The surface covered by this nanobody ran along a strand of the target, an Aeromonas sce7726 family protein, and spread onto neighbouring helices and loops. It offered hydrophobic side chains to pack against and exposed backbone for hydrogen bonds. The complexes were all computer models, so structures and binding outcomes alike were predicted, not measured.

The target: MDNAEDIKLLSLDFIPMAFDGVMMFEFPFLNGRRRADIICSNDKYLIAFEIKSDLDSLSTLQEQVDDYKRCFNSTYIICGEKHLQKIKSNKNIDAGIIFVKDKEFIILRQAKLRVRLDVRARLSMCELSFLKKLSSKRNKSDIIDDILAGNMTIRNVDALITKHISSRISSIYKLYLNQREQLNSYEKLMMLSLRRHVISII

The starting nanobody: EVQLVESGGGVVQPGGSLRLSCAASGFAISSHHDYWYRQAAGIERELIATITTAGVIYYVDSVKGRFTISRDNSENTMYLQMNSLRAEDTGLYYCARVEKGAPPKLYWGQGTLVTVSS

Numbering ran sequentially along each chain, without an antibody scheme. At the start, the binder's CDR1 hydrogen-bonded to the backbone of target Phe105 and Ile107, CDR2 lay around target Ile106, and CDR3 reached from target Met17 to Leu113. Each variant was made from, and compared with, the best design so far: the working design.

## Tryptophan at 102

Predicted affinity for the p.Ala102Trp variant went down. This CDR3 alanine had only grazed target Phe19, Asn42, Tyr45 and Ile47. With tryptophan, the binder could not be placed reliably, perhaps because the site had no room for a double ring.

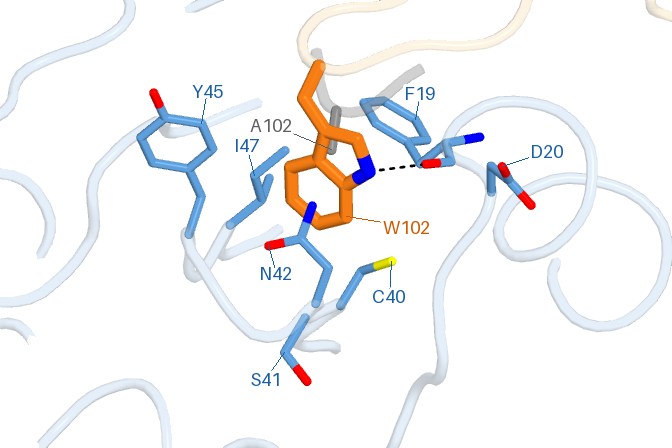
The p.Ala102Trp change, old side chain in gray and new in orange, with target residues including Phe19, Asn42, Tyr45 and Ile47 in blue. Only one of the repeated predictions is pictured each time, with dashes for its possible hydrogen bonds; the text counts only contacts that most of the models share.

## Methionine at 34

Scoring p.Asp34Met suggested far better predicted binding. Neither residue at this CDR1 position kept steady contact with the target, but binder Lys100 gained a hydrogen bond to the backbone of target Pro16 and packing against Phe19, while binder Gly101 gained a backbone bond with target Asp20. Replacing a charge with a hydrophobic side chain may have settled the nanobody's own loops. This became the working design.

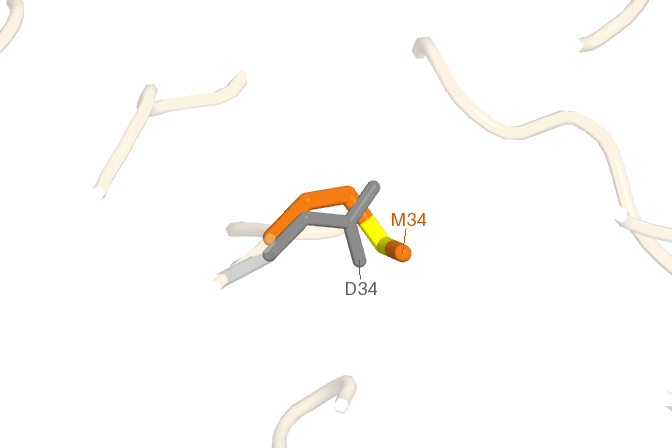
The p.Asp34Met change, with no target residue near enough to draw.

## Arginine at 101

Modelled binding with p.Gly101Arg worsened. Arginine kept this CDR3 glycine's backbone hydrogen bonds with target Ala18 and Asp20, and its neighbours even gained packing, so the contacts did not explain the decline. Possibly the loop needed a backbone shape that glycine adopts most easily.

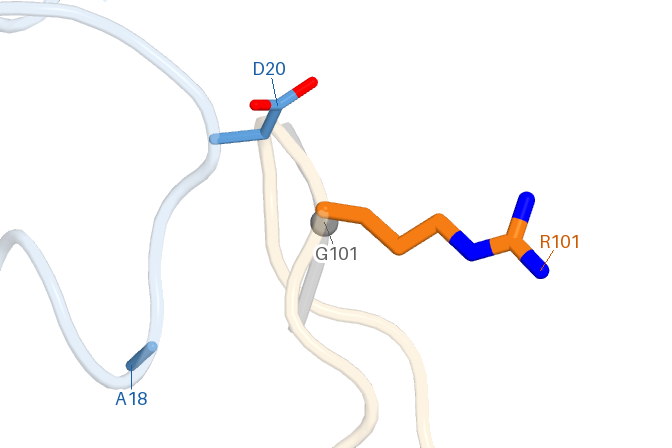
The p.Gly101Arg change beside target Ala18 and Asp20.

## Tyrosine at 100

The p.Lys100Tyr variant was predicted to bind about as strongly as the working design, and was not kept. The CDR3 lysine had bonded to the backbone of target Pro16 and lain along Met17 through Asp20. Tyrosine gave up that bond and rested against target Phe14, Met17 and Ala18. Its ring may have offset the losses, which included binder Gly101's bond with target Asp20.

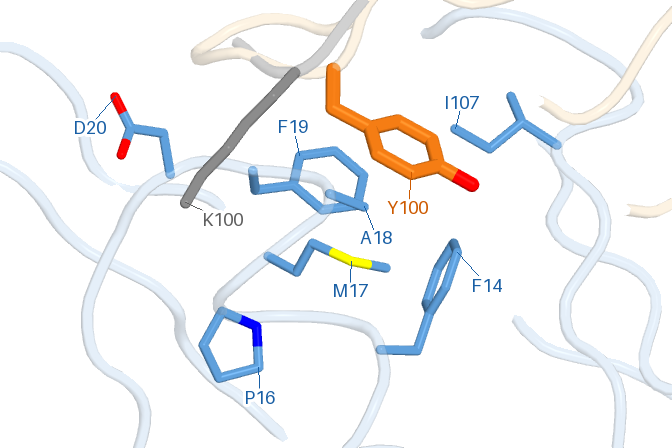
The p.Lys100Tyr change with target Phe14 and Pro16 through Asp20.

## Tyrosine at 52

Predicted affinity for the p.Thr52Tyr variant fell sharply. In CDR2, threonine had sat against target Ile106, whereas tyrosine yielded no dependable model of the complex. A large ring was probably too much for a spot so close to the target strand.

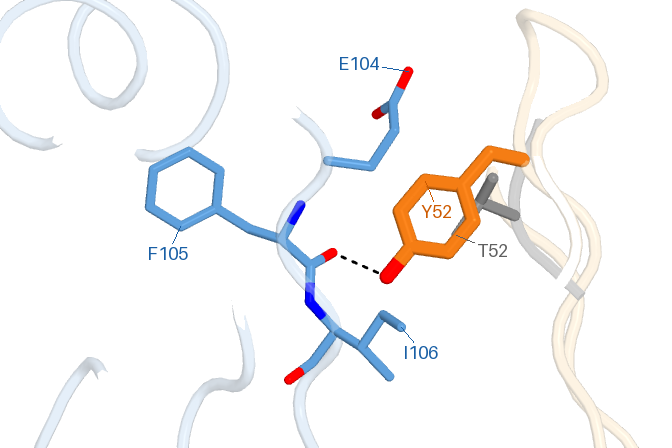
The p.Thr52Tyr change beside target Glu104, Phe105 and Ile106.

## Tryptophan at 35

Modelling p.Tyr35Trp suggested poorer binding. The CDR1 tyrosine had hydrogen-bonded to the backbone of target Ile107, a residue that tryptophan merely brushed. Being aromatic was apparently not enough without a hydroxyl placed to reach that backbone.

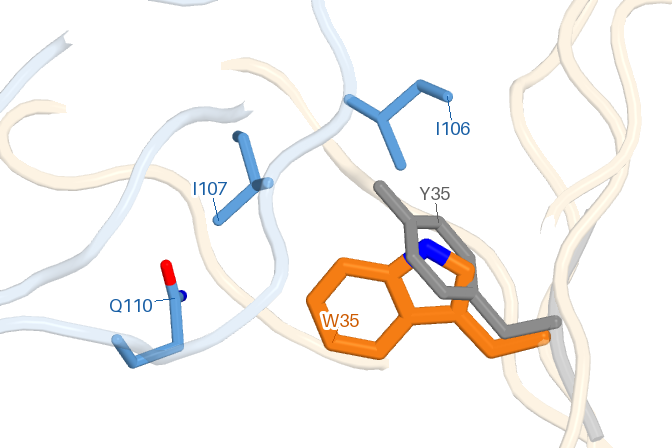
The p.Tyr35Trp change with target Ile106, Ile107 and Gln110.

## Leucine at 100

Computed binding with p.Lys100Leu worsened greatly. Of lysine's contacts along target Pro16 through Asp20, leucine retained only Ala18. The binder shifted, and its Pro103 left target Tyr76 and Leu113. Since tyrosine had been tolerated, the likely problem was leucine's shorter, branched shape more than the missing charge.

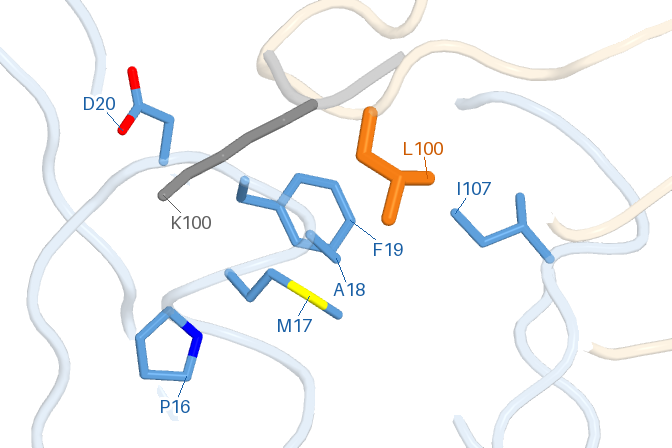
The p.Lys100Leu change with target Pro16 through Asp20 and Ile107.

## Tyrosine at 101

The p.Gly101Tyr variant was predicted to bind less strongly than the working design. The backbone bonds with target Ala18 and Asp20 again survived, and packing was added elsewhere. That side chains as different as arginine and tyrosine both fared worse supported the idea that glycine's conformational freedom mattered.

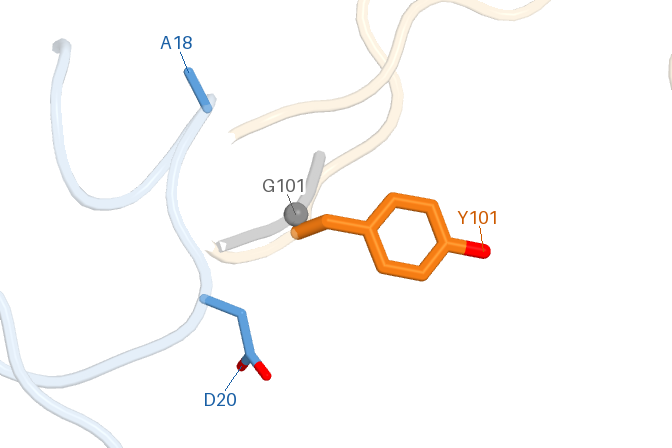
The p.Gly101Tyr change beside target Ala18 and Asp20.

## Arginine at 52

Predicted affinity for the p.Thr52Arg variant dropped steeply. Threonine's packing against target Ile106 gave way to a complex with no trustworthy arrangement. Arginine could in principle have paired with nearby target Glu104, but it was probably too long to fit.

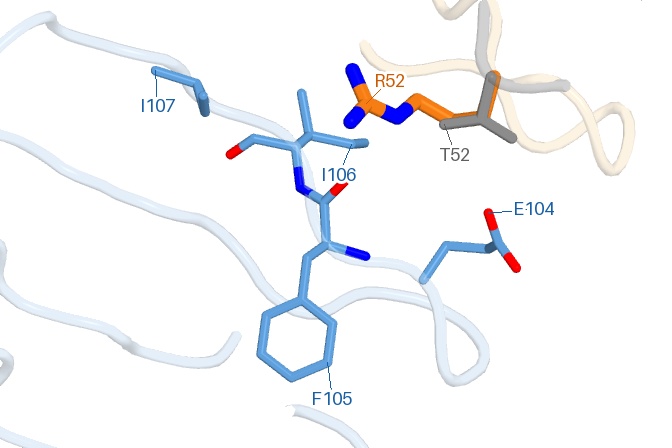
The p.Thr52Arg variant laid onto the earlier design's pose, with target Glu104 through Ile107.

## Phenylalanine at 103

Scoring p.Pro103Phe pointed to far poorer predicted binding. This CDR3 proline had rested on target Tyr76 and Leu113. Phenylalanine kept Leu113 but met target Ala111 and Lys112 in place of Tyr76, while binder Lys100 lost its bond to target Pro16 and its packing with Ala18 and Phe19. The ring may have levered the loop out of position.

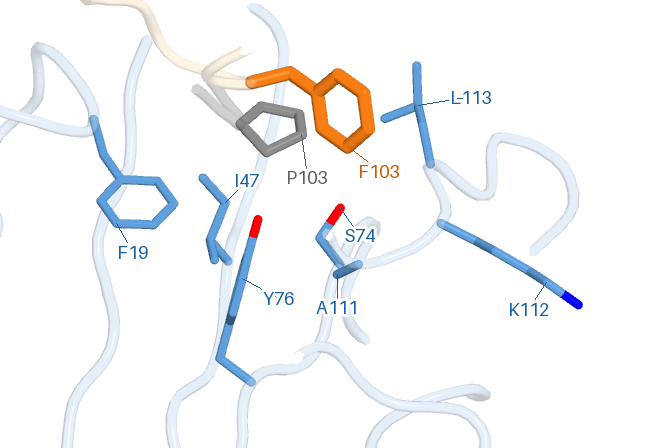
The p.Pro103Phe change among target residues including Tyr76, Ala111, Lys112 and Leu113.

## Leucine at 104

Modelled binding with p.Pro104Leu became much worse. Leucine preserved this CDR3 proline's packing with target Ala18, Phe19 and Ile107 and its backbone bond to Gln110, and added packing with Gln110. Mixed gains and losses elsewhere offered no clear explanation. Proline's rigid ring may have been bracing the loop.

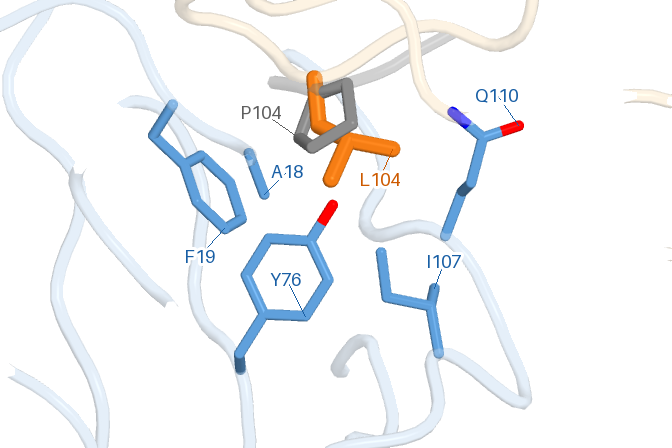
The p.Pro104Leu change with target Ala18, Phe19, Tyr76, Ile107 and Gln110.

## Proline at 52

The p.Thr52Pro variant was predicted to bind far less strongly than the working design. Threonine had leaned on target Ile106, but with proline the binder's placement was uncertain. Bulk alone could not account for this position's sensitivity, since proline is small. It may instead have distorted the CDR2 backbone.

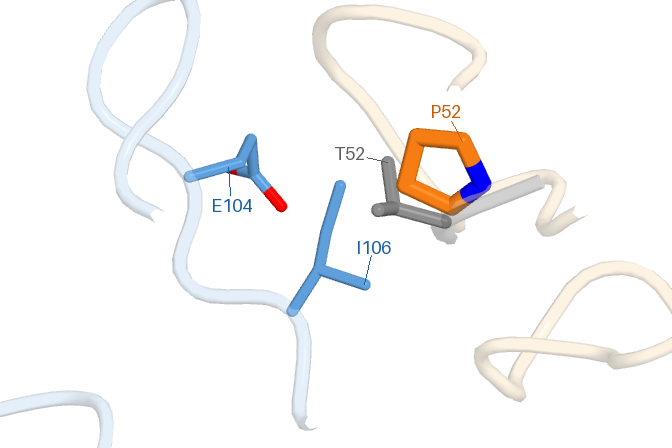
The p.Thr52Pro variant laid onto the earlier design's pose, with target Glu104 and Ile106.

## Arginine at 100

Predicted affinity for the p.Lys100Arg variant stayed about the same. Arginine reproduced lysine's contacts, adding a hydrogen bond to the backbone of target Phe19 and a salt bridge with Asp20. Its length seemed to suit the site, though the new polar contacts may only have repaid the cost of displacing water. Lysine stayed.

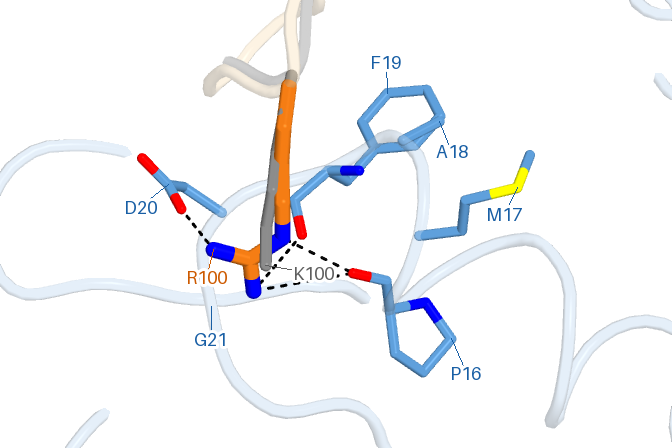
The p.Lys100Arg change alongside target Pro16 through Gly21.

## Phenylalanine at 105

Modelling p.Lys105Phe suggested essentially unchanged binding, and the change was dropped. Both side chains at this CDR3 position only skimmed target Gln110, so the ring seemingly had little to engage. Binder Tyr35 gained packing with target Ile107 and binder Lys100 lost some contacts, with no clear net effect.

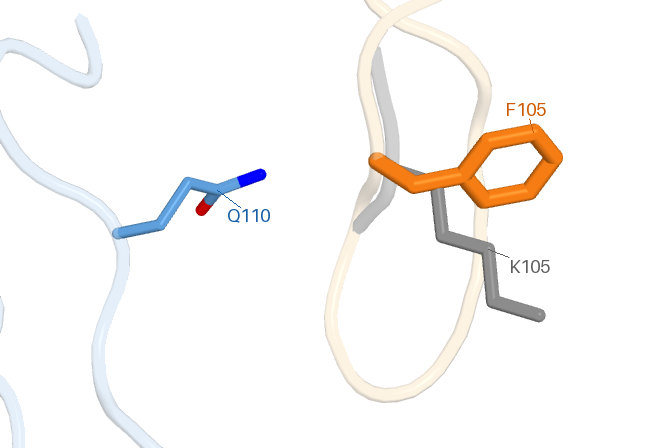
The p.Lys105Phe change near target Gln110.

## Leucine at 103

Computed binding with p.Pro103Leu improved. Leucine kept proline's contact with target Leu113 and exchanged Tyr76 for Tyr45 and Ile47. Next door, binder Ala102 gained a backbone hydrogen bond to target Asp20 and packing with Tyr45. A flexible aliphatic side chain apparently fitted a hydrophobic patch that phenylalanine had missed. The change joined p.Asp34Met in the working design.

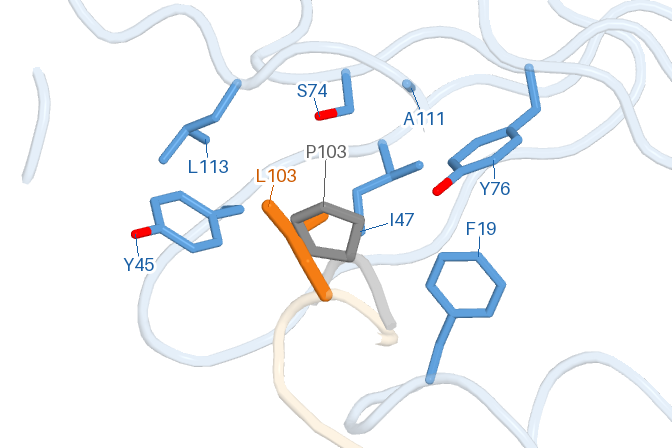
The p.Pro103Leu change among target residues including Tyr45, Ile47, Tyr76 and Leu113.

## Aspartate at 57

The p.Ile57Asp variant was predicted to bind about as strongly as the new working design. This CDR2 position kept its backbone hydrogen bond to target Lys101, and aspartate added a salt bridge to the same residue. Charge pairs open to water often contribute little, which may have been the case here. Isoleucine stayed.

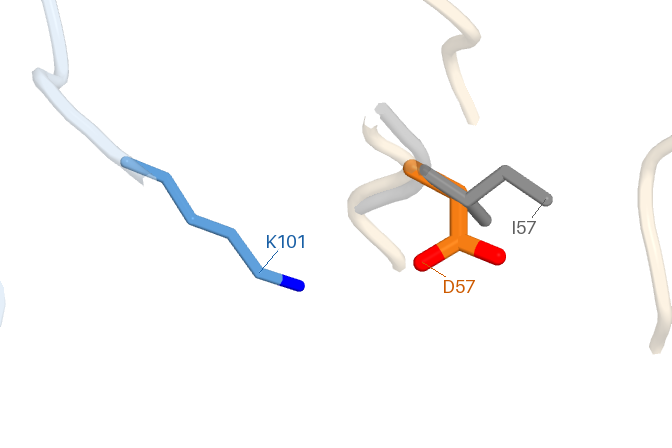
The p.Ile57Asp change beside target Lys101.

## Leucine at 98

Predicted affinity for the p.Val98Leu variant went up. Valine in CDR3 had made no lasting contact with the target, while leucine reached target Ile107. The extra carbon probably closed a small hydrophobic gap, and the change was carried forward.

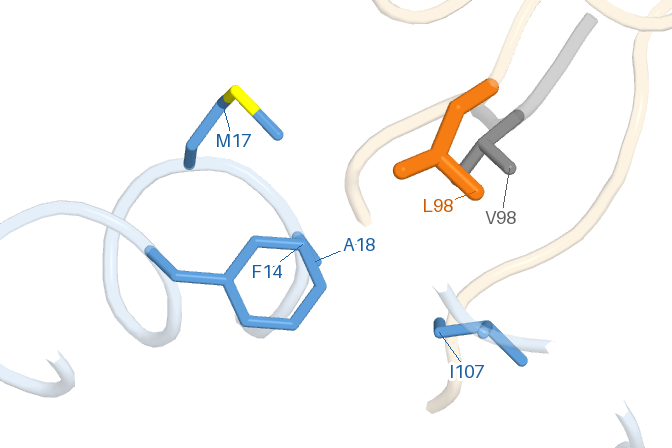
The p.Val98Leu change with target Phe14, Met17, Ala18 and Ile107.

## Isoleucine at 54

Scoring p.Ala54Ile suggested poorer predicted binding, so alanine remained. Both residues at this CDR2 position lay against target Glu104, but with isoleucine, binder His33 lost its hydrogen bond to the backbone of target Phe105. Added hydrophobic bulk beside a charged residue may have nudged the binder away from the strand.

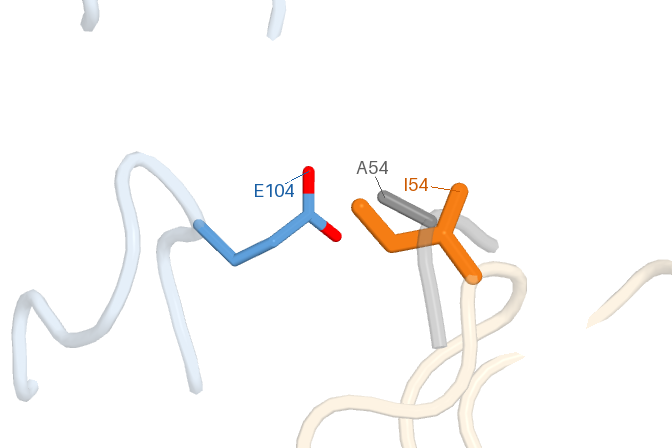
The p.Ala54Ile change beside target Glu104.

## What the target asked of a binder

The best design overall was p.Asp34Met/p.Val98Leu/p.Pro103Leu, with a confidently modelled interface and far better predicted binding than the start.

Its sequence: EVQLVESGGGVVQPGGSLRLSCAASGFAISSHHMYWYRQAAGIERELIATITTAGVIYYVDSVKGRFTISRDNSENTMYLQMNSLRAEDTGLYYCARLEKGALPKLYWGQGTLVTVSS

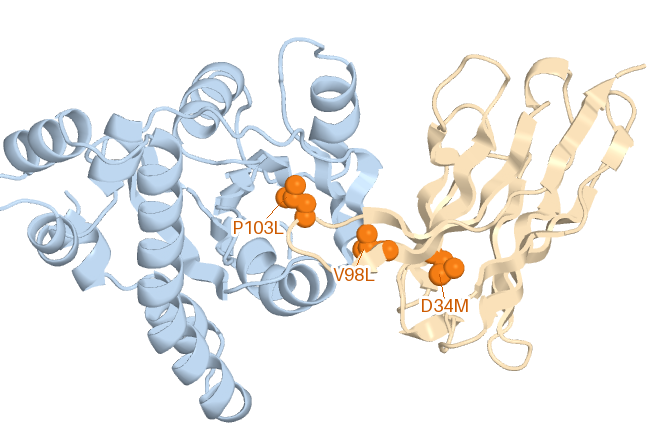
The whole final complex, target in pale blue and binder in pale orange, with the side chains of p.Asp34Met/p.Val98Leu/p.Pro103Leu as orange spheres.

Along the target strand, the predictions favored binder His33 and Tyr35 bonding to the backbone, a compact Thr52 against target Ile106, and a small Ala54. Binder Leu47, Thr50, Val56 and Tyr58 completed that side of the interface, although they, like His33, were never varied. Away from direct contact, methionine was strongly preferred to aspartate at binder position 34.

In CDR3, the predictions favored leucine at 98 to reach target Ile107, and at 103 to meet target Tyr45, Ile47 and Leu113. Binder position 100 called for a side chain with reach, whether lysine, arginine or tyrosine, while Gly101, Ala102 and Pro104 outperformed the replacements tried.

The models disfavored added bulk at binder positions 35, 52, 54, 101 and 102, proline at 52, phenylalanine at 103, and leucine at 100 or 104. Extra salt bridges brought no clear gain. At the interface, the predictions favored modest hydrophobic extensions that left the backbone hydrogen bonds intact.